Tuning a minibinder against the ATP-binding protein DrrA

The site on DrrA, the daunorubicin/doxorubicin resistance ATP-binding protein, poses a mixed chemical problem. Leucines and aromatic rings sit among positively charged side chains, and several loops offer backbone groups for hydrogen bonding. A binder has to cover the greasy parts while accommodating their polar neighbours. All structures and binding outcomes here are computed predictions, not measurements.

Target sequence: MAHDPEPRDQFPPATPGTTGALDAPGHPEASAPTAPVLAPAAPPAPATQGPAAPALSVRGLWKKFGEKIAVAGIDLDVPAGSFYGLVGPNGAGKTTALSMATGLLRPDFGTVHVHGLDLWANPLEGKRMLGILPDGVRLFDRLTGAQLITYAGLLRGMDRQTVAERTADLLEALGLAADANTFVVDYSAGMTKKIALASALIHAPSLLVLDEPFEAVDPVSAANIREILNGYVASGGTVIVSSHVMDLVQRMCDHVAVIAGGHVLAAGTVDEVRAGQSLEDRFVDLVGGRHTTEGLSWLRTS

Starting binder: DDDDDDEEVDEIFDFLEERIKELAKKAKNADEEESKDLKEDAQSLLLFVRVSPNEKYEKQFNKMIKRLEKILAKLDQ

Predicted starting complex, target first:
Amino acid sequence: MAHDPEPRDQFPPATPGTTGALDAPGHPEASAPTAPVLAPAAPPAPATQGPAAPALSVRGLWKKFGEKIAVAGIDLDVPAGSFYGLVGPNGAGKTTALSMATGLLRPDFGTVHVHGLDLWANPLEGKRMLGILPDGVRLFDRLTGAQLITYAGLLRGMDRQTVAERTADLLEALGLAADANTFVVDYSAGMTKKIALASALIHAPSLLVLDEPFEAVDPVSAANIREILNGYVASGGTVIVSSHVMDLVQRMCDHVAVIAGGHVLAAGTVDEVRAGQSLEDRFVDLVGGRHTTEGLSWLRTS
Amino acid sequence: DDDDDDEEVDEIFDFLEERIKELAKKAKNADEEESKDLKEDAQSLLLFVRVSPNEKYEKQFNKMIKRLEKILAKLDQ
Repeated sequence: MAHDPEPRDQFPPATPGTTGALDAPGHPEASAPTAPVLAPAAPPAPATQGPAAPALSVRGLWKKFGEKIAVAGIDLDVPAGSFYGLVGPNGAGKTTALSMATGLLRPDFGTVHVHGLDLWANPLEGKRMLGILPDGVRLFDRLTGAQLITYAGLLRGMDRQTVAERTADLLEALGLAADANTFVVDYSAGMTKKIALASALIHAPSLLVLDEPFEAVDPVSAANIREILNGYVASGGTVIVSSHVMDLVQRMCDHVAVIAGGHVLAAGTVDEVRAGQSLEDRFVDLVGGRHTTEGLSWLRTS
Repeated sequence: DDDDDDEEVDEIFDFLEERIKELAKKAKNADEEESKDLKEDAQSLLLFVRVSPNEKYEKQFNKMIKRLEKILAKLDQ
């Protein structure tokens, strides 16, 4: 169990609370990894100009609630400028991982960097770069749509004129200008998601983190949200979406990480991870494969 | 100007404080399904408070964060 940090293909010395992460020579060039692994240390000679830091980099991210381990040592890199999906069933650890990655929930172990900045050591500066769309919006029942966006901007210390101008722009882009002074409690689920997205965008973040942004959303609103997100990425932004709907992520994201049981099972480009299958079929294979149905031969029709 | 901004932010804090009070009250006697919903509400409100850091209001934010964290801890029981 315990490992010497000197060997090139070694494990970390201990799972919780250990900072002995390993660097290994060589880079994986395989098309699609089937499961994430920590690479042993021994980097190649540094290039004169390296790639930009990932928009998000998490290492050894761990969280336990009582006896339940919700996130069990996640490593993940989200390339800057990507549309990145975090997929898995409900209860897989997606919301917990995203909460830790955005400074909302302190991890028990591990590190989080946003565009190279250690988020938990620099929370103010890190949070300026982050826009977060939460899964719940019930706290908004006594605000108009315009008030919600305005409050998000003012609480971030933005000046009133900038907030007013961007609020109007966001409402127009989301097709909500006519509903700006309607209370959010009277919004459809799609309108509610749109206004929450606007509040996450008001400060012009470089990394947008969306927890189940399409759940219970009508197709027209979902198309508008996707259009806004695609434009945001095309302009240089980075998006992370969580979803339990693998087909949705396959259609819309360029990268994906598959999470189950608090672990990342595979991560990479969507094509690498799906490995010639649908992402859903790939997920079933990763979770433990398919169970035989030969014991159910009695279901055969005559 | 600054006076108008401060007054509007005070209204935002009053709104947030009232929501926190409601969550605390409901959390005292929540059953398992209620606890799940209240946890989501508390986490969303904690999100709203935590993503808005600035030095001018740091004490108010830290107070709200602490109360919300207590509510969440209670709901995990």

The binder has 77 residues, so any higher number belongs to the target. Its first helix lies against the target's Leu143, Tyr151, Leu154 and Leu155, while its second runs from Arg138 towards Leu104 and Lys127, followed by a short loop and a third helix. Each candidate carries substitutions in the current lead, which is initially the starting binder.

The first candidate changes phenylalanine 15 to alanine and leucine 45 to serine. Phe15, in the first helix, rests on Leu143, and Leu45, in the second, on Leu139. Predicted binding strength seems lower than for the current lead, so both are dropped. Ala15 touches Phe140 and Leu143, but Ser45 has no stable partner. Shrinking both side chains probably gives up useful packing, though their effects cannot be separated.

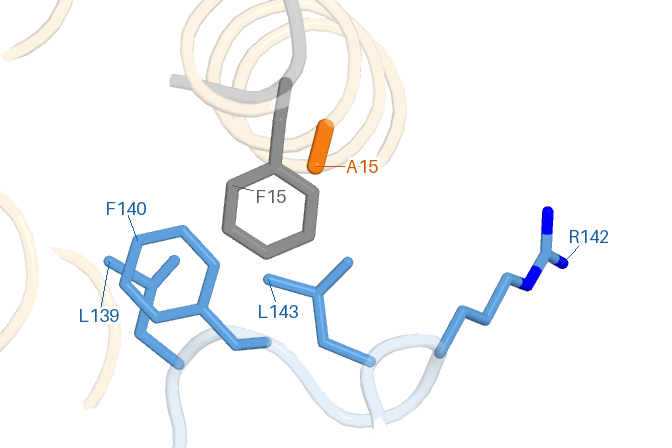
Phenylalanine 15 to alanine, with the old side chain in gray, the new one in orange and the target's Leu139, Phe140, Arg142 and Leu143 in blue. The close-ups each come from a single predicted structure, whose polar contacts are dashed; the text goes by what most predictions agree on, which may be fewer bonds.

Next come isoleucine 12 to leucine and arginine 19 to tryptophan, both in the first helix. Ile12 lies against Tyr151 and Leu155, while Arg19 touches Leu139 and sits near the like-charged Arg142. Interaction with the target is predicted to be about unaffected, and the lead stands. Leu12 keeps the same partners, and Trp19 meets Phe140 and Arg142. The binder also shifts and loses Ser44's hydrogen bond to the Gly136 backbone, which may offset any relief from charge repulsion.

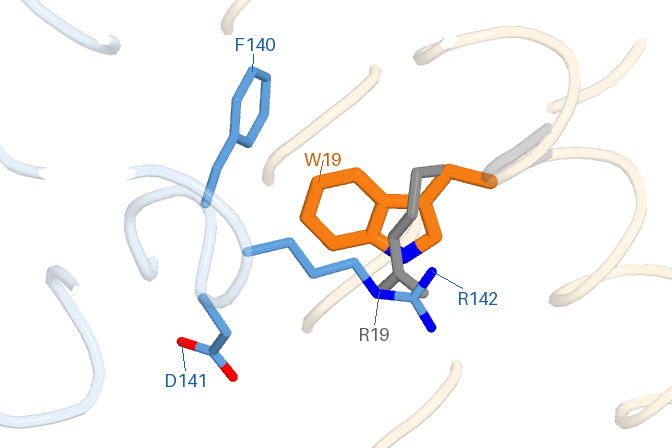
Arginine 19 to tryptophan near the target's Phe140, Asp141 and Arg142, with the old binder overlaid on the new pose.

Aspartate 4 to phenylalanine replaces an acid near the binder's N-terminus that forms a salt bridge with Arg160. This sequence is modelled to bind about as tightly as the current lead and is not kept. Phe4 finds no lasting contact, and the neighbouring Asp5 loses its own bridge to Arg160. These peripheral charge pairs apparently contribute little, perhaps because water competes for them.

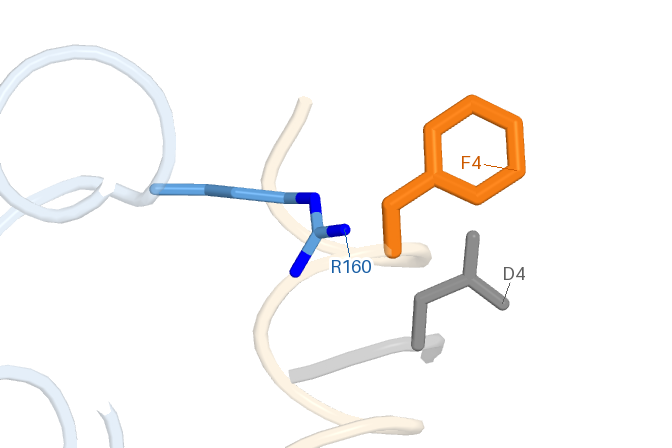
Aspartate 4 to phenylalanine, shown with the target's Arg160.

Proline 53 to valine alters the loop after the second helix, where Pro53 touches Leu124 and Lys127. Going by the prediction, my guess is that it strengthens binding, and it becomes the current lead. Val53 contacts Lys127 and Arg128 and forms a backbone-to-backbone hydrogen bond with Leu155, while Asn54 loses its bond to that residue. Proline has no backbone NH and restricts the chain, so valine plausibly lets the loop pair better with the target.

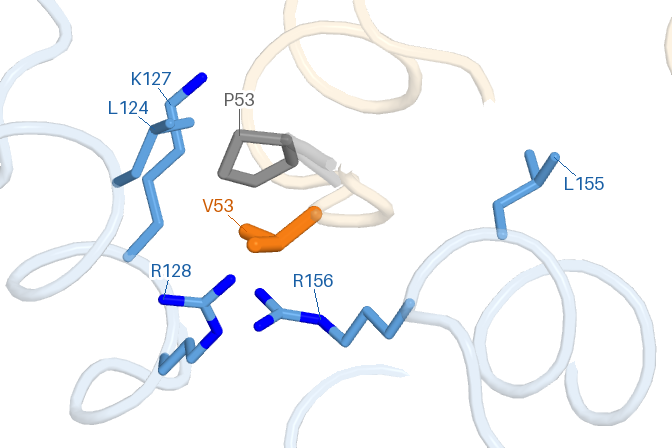
Proline 53 to valine among the target's Leu124, Lys127, Arg128, Leu155 and Arg156.

Phenylalanine 48 to leucine targets a second-helix ring that sits in a pocket formed by Phe140, Leu148, Tyr151, Ala152 and Leu155. Predicted affinity goes down, so Phe48 stays. Leu48 retains only Phe140 and Leu155, and new hydrogen bonds from Asn54 to the target backbone do not compensate. Reduced filling of the pocket may contribute, though this alone does not establish a need for the ring.

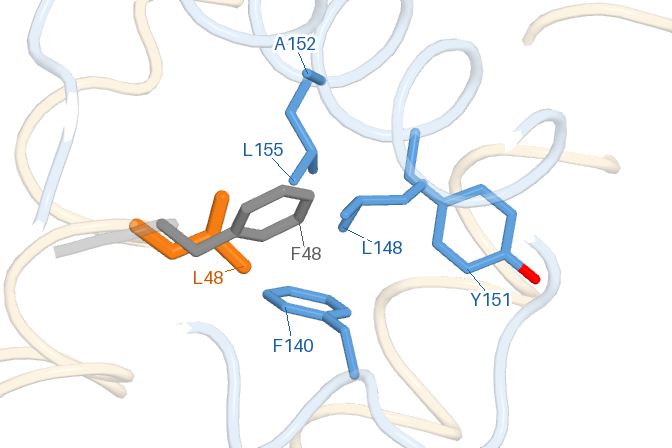
Phenylalanine 48 to leucine beside the target's Phe140, Leu148, Tyr151, Ala152 and Leu155.

Another candidate combines phenylalanine 48 to leucine with glutamate 40 to glutamine. Phe48 occupies the same pocket, and Glu40, earlier in that helix, forms a salt bridge with Arg138. Affinity is estimated to be lower than that of the current lead, and neither is kept. Gln40 still touches Arg138 without the charge pairing, and Leu48 again reaches only Phe140 and Leu155. Since leucine alone is already unfavourable, the lost bridge cannot be assigned a cost.

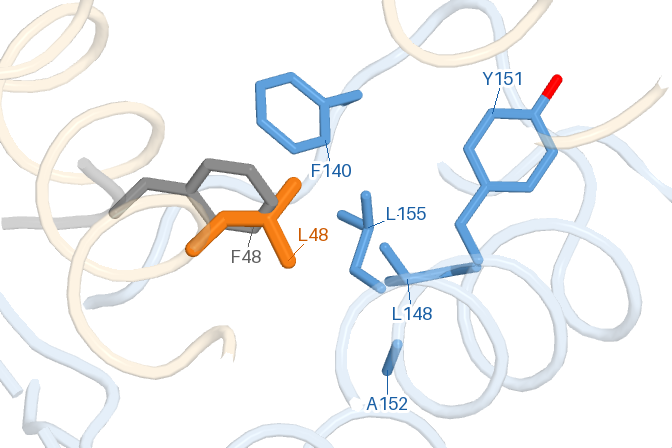
Phenylalanine 48 to leucine in the double variant, with the target's Phe140, Leu148, Tyr151, Ala152 and Leu155.

Glutamate 55 to aspartate shortens an acid at the start of the third helix that pairs with Arg128. Computed binding strength seems level with the current lead, which remains in place. Asp55 only grazes Leu124, and Val53 loses its contacts with Lys127 and Arg128, but Asn54 gains a hydrogen bond to the Leu155 backbone and contact with Arg156. The loop appears to trade one set of interactions for another.

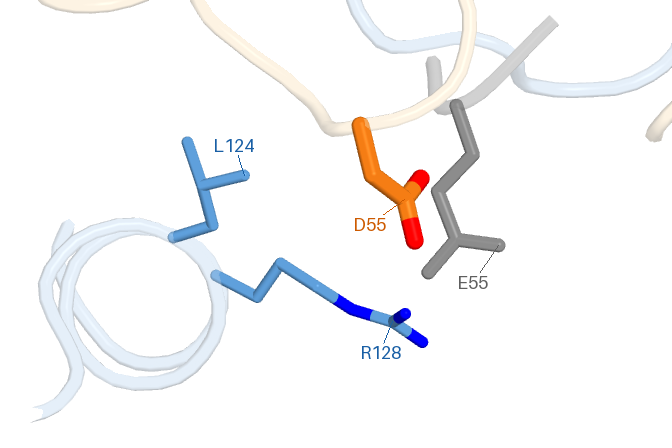
Glutamate 55 to aspartate near the target's Leu124 and Arg128.

Phenylalanine 48 to glutamine puts a polar side chain in place of the ring that contacts Phe140, Leu148, Tyr151, Ala152 and Leu155. Interaction is expected to be roughly unaffected, and the lead is unchanged. Gln48 merely brushes Phe140, while the binder's Leu16 gains Leu155 and Val51 gains Ile132. Compensation elsewhere is possible, but the contacts do not explain why glutamine is tolerated when leucine is not. Pocket filling cannot be the whole story.

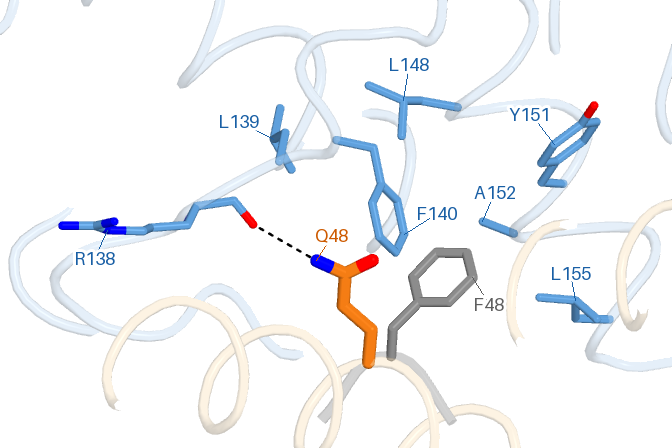
Phenylalanine 48 to glutamine, with target residues including Phe140, Leu148, Tyr151, Ala152 and Leu155.

Arginine 50 to glutamine and serine 52 to threonine arrive together at the end of the second helix. Arg50 hydrogen bonds through its backbone to Lys127, and Ser52 touches Leu155. The sequence is predicted to bind with much the same tightness, so it is set aside. Gln50 keeps the backbone bond and touches Leu104, while Thr52 meets Leu155 and Arg156. The tolerance makes sense if the backbone does the work at 50 and there is room for an extra methyl at 52.

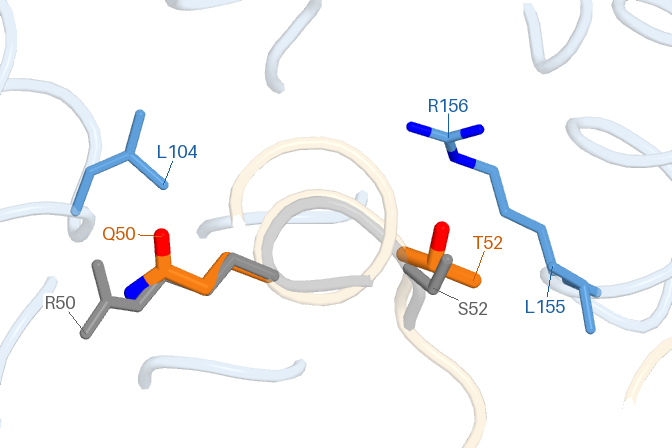
Arginine 50 to glutamine and serine 52 to threonine near the target's Leu104, Leu155 and Arg156, with the old binder overlaid on the new pose.

The next pair, in the first helix, is aspartate 5 to asparagine and aspartate 14 to glutamate. Asp5 bridges to Arg160, whereas Asp14 has no consistent target partner. My reading of the prediction is that the pair strengthens binding, and both enter the current lead. Asn5 only skims Met158, Asp159 and Arg160, and Glu14 remains out of contact, so the contacts do not explain the gain. Less charge crowding in the acidic N-terminus or glutamate's greater helix preference could help, but neither substitution is tested alone.

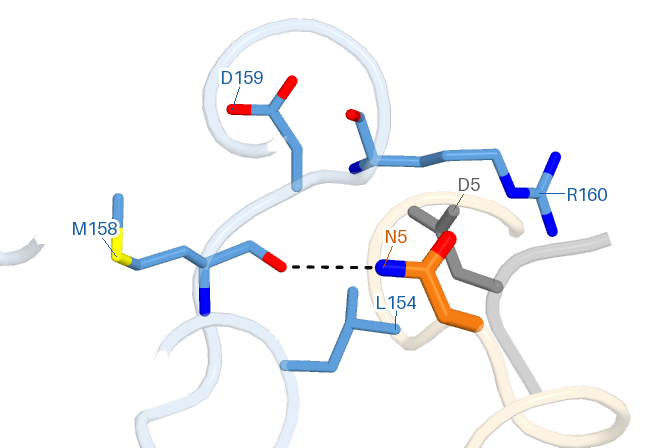
Aspartate 5 to asparagine beside the target's Leu154, Met158, Asp159 and Arg160.

Serine 52 to phenylalanine enlarges the small residue resting on Leu155 at the end of the second helix. Predicted affinity falls, and serine is retained. Phe52 reaches Ala152, Leu155 and Arg156, but the binder shifts, pulling Ile12 off Leu154 and Phe15 off Leu143 and Tyr151. A position that accepts threonine seems too tight for a ring, whose new contacts come at the first helix's expense.

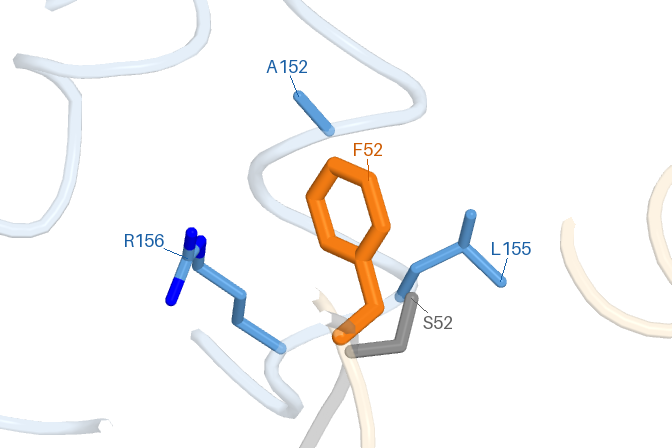
Serine 52 to phenylalanine against the target's Ala152, Leu155 and Arg156.

Glutamate 11 to lysine reverses the charge of a first-helix residue with no regular target contact. Affinity is estimated to be close to that of the current lead, and the substitution is not adopted. Lys11 also makes no regular contact, suggesting that this position faces solvent and accepts either charge.

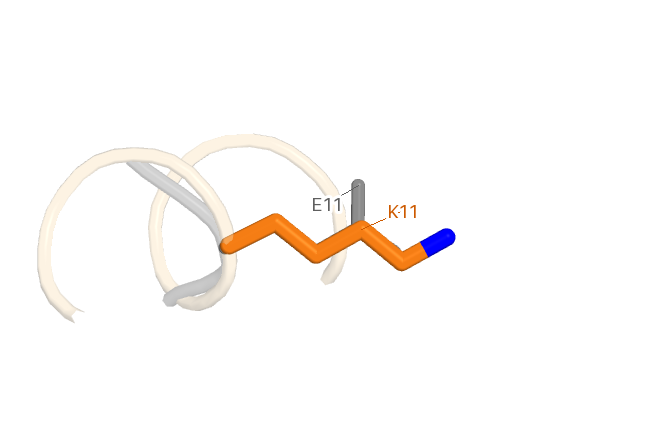
Glutamate 11 to lysine, with no target residue near enough to be drawn.

Leucine 16 to lysine puts a charge where the first helix leans on Phe140. Modelled binding strength seems far lower than for the current lead, so Leu16 stays. Lys16 forms a salt bridge with Asp141, but it no longer covers Phe140, and the binder's Leu45 and Phe48 lose that ring too. The likely cost is disruption of a nonpolar cluster shared by both helices, which the new charge pair cannot repay.

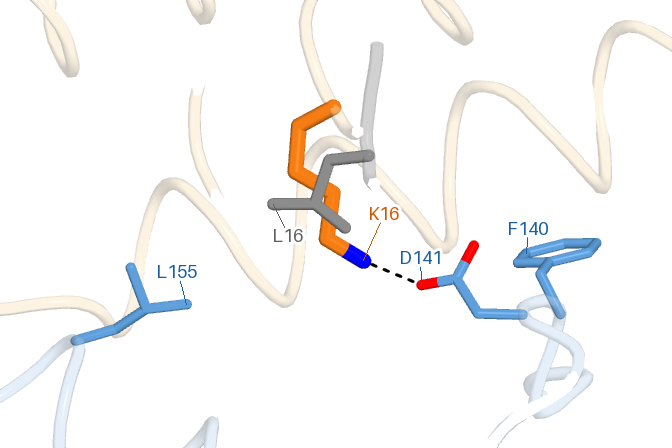
Leucine 16 to lysine near the target's Phe140, Asp141 and Leu155.

Leucine 16 to tryptophan is then paired with phenylalanine 61 to glutamine. Leu16 contacts Phe140, and Phe61, in the third helix, contacts Leu155. Interaction is predicted to be strongly disfavoured, and both are discarded. Trp16 lies on Leu155 instead of Phe140, Gln61 hardly reaches Lys127, and the binder moves, stripping contacts from Ile12 and Phe15. Extra bulk at 16, lost nonpolar surface at 61, or both could be responsible.

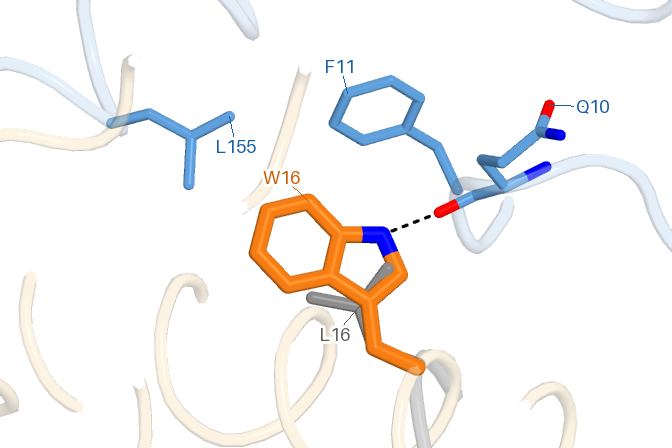
Leucine 16 to tryptophan with the target's Gln10, Phe11 and Leu155, the old binder overlaid on the new pose.

Isoleucine 12 to methionine changes a first-helix side chain now nestled against Tyr151, Leu154 and Leu155. This sequence is computed to bind much more loosely, so Ile12 remains. Met12 keeps Tyr151 and Leu155 but misses Leu154, and Phe15 loses Tyr151. Those losses are modest for so large an effect. Since leucine was tolerated in an earlier pair, a compact, branched side chain may fit better than a long, flexible one.

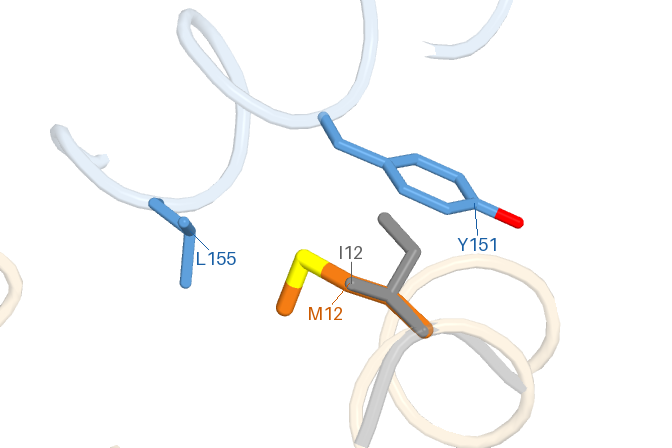
Isoleucine 12 to methionine beside the target's Tyr151 and Leu155, with the old binder overlaid on the new pose.

Another candidate makes phenylalanine 13 to tyrosine and leucine 45 to lysine. Phe13, in the first helix, now has no persistent target contact, while Leu45, in the second, rests on Phe140. From the prediction, I expect the pair to strengthen binding, and it becomes the current lead. Tyr13 stays clear of the target. Lys45 keeps Phe140 and adds a hydrogen bond to the Leu139 backbone, and Ser52 and Val53 gain backbone bonds to Arg156 and Lys127 respectively, although Asp41 loses its bridge to Arg138. Lysine plausibly offers a nonpolar stem and a polar tip with reach that serine lacks, but tyrosine may share the credit.

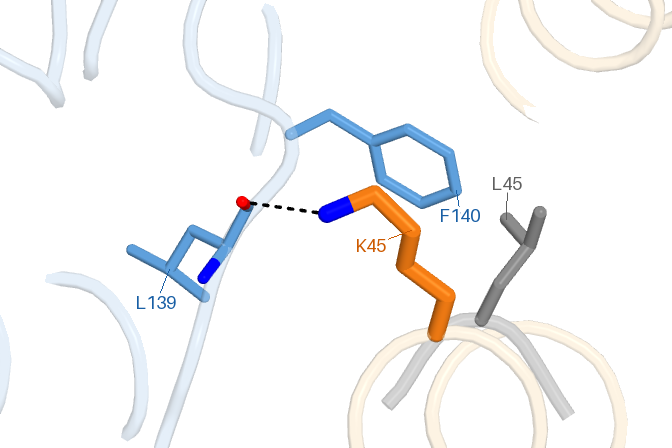
Leucine 45 to lysine alongside the target's Leu139 and Phe140.

Aspartate 41 to serine comes with glutamate 55 to tyrosine. Asp41, in the second helix, is only in slight contact with Arg138, and Glu55, in the third, lies against Leu124. Predicted affinity drops, and the lead is retained. Ser41 and Tyr55 keep the same partners, though the binder shifts. The contacts offer no clear explanation, but removing two acids that face a positively charged surface may play a part.

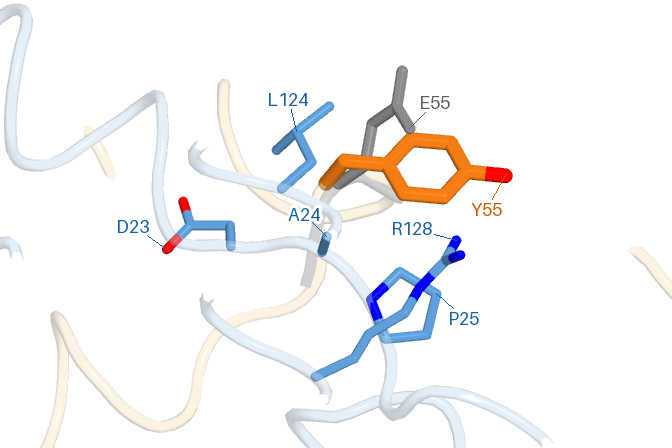
Glutamate 55 to tyrosine near the target's Asp23, Ala24, Pro25, Leu124 and Arg128, with the old binder overlaid on the new pose.

The best design overall carries aspartate 5 to asparagine, phenylalanine 13 to tyrosine, aspartate 14 to glutamate, leucine 45 to lysine and proline 53 to valine. It is predicted to bind far better than the starting binder, with a confidently modelled interface.

Final binder: DDDDNDEEVDEIYEFLEERIKELAKKAKNADEEESKDLKEDAQSKLLFVRVSVNEKYEKQFNKMIKRLEKILAKLDQ

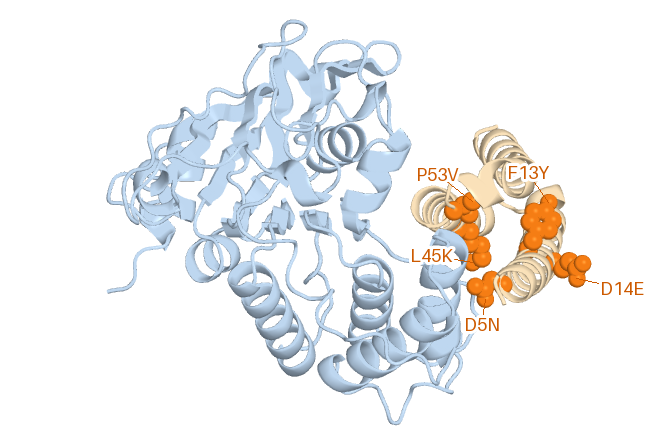
The whole final complex, with the target in pale blue, the binder in pale orange and the side chains that differ from the start as orange spheres.

For this target, the predictions favour nonpolar coverage of Phe140 and the helix bearing Tyr151, Leu154 and Leu155. On the binder, that means a branched aliphatic residue at 12 and leucine at 16, supported by phenylalanines at 15, 48 and 61. The evidence for those rings is less clean, since 15 and 61 change only in pairs and 48 tolerates glutamine.

Around that core, the predictions favour hydrogen bonds to the target backbone, with lysine at 45, a small residue at 52 and valine rather than proline at 53. The binder's Asp37 and Glu40 complement Arg138, whereas the salt bridges from positions 4, 5 and 55 look dispensable. The substitutions to avoid are lysine at 16, methionine at 12, leucine at 48, a ring at 52 and probably tryptophan at 16. A new salt bridge or extra contact is not expected to pay when it disturbs the packing already in place.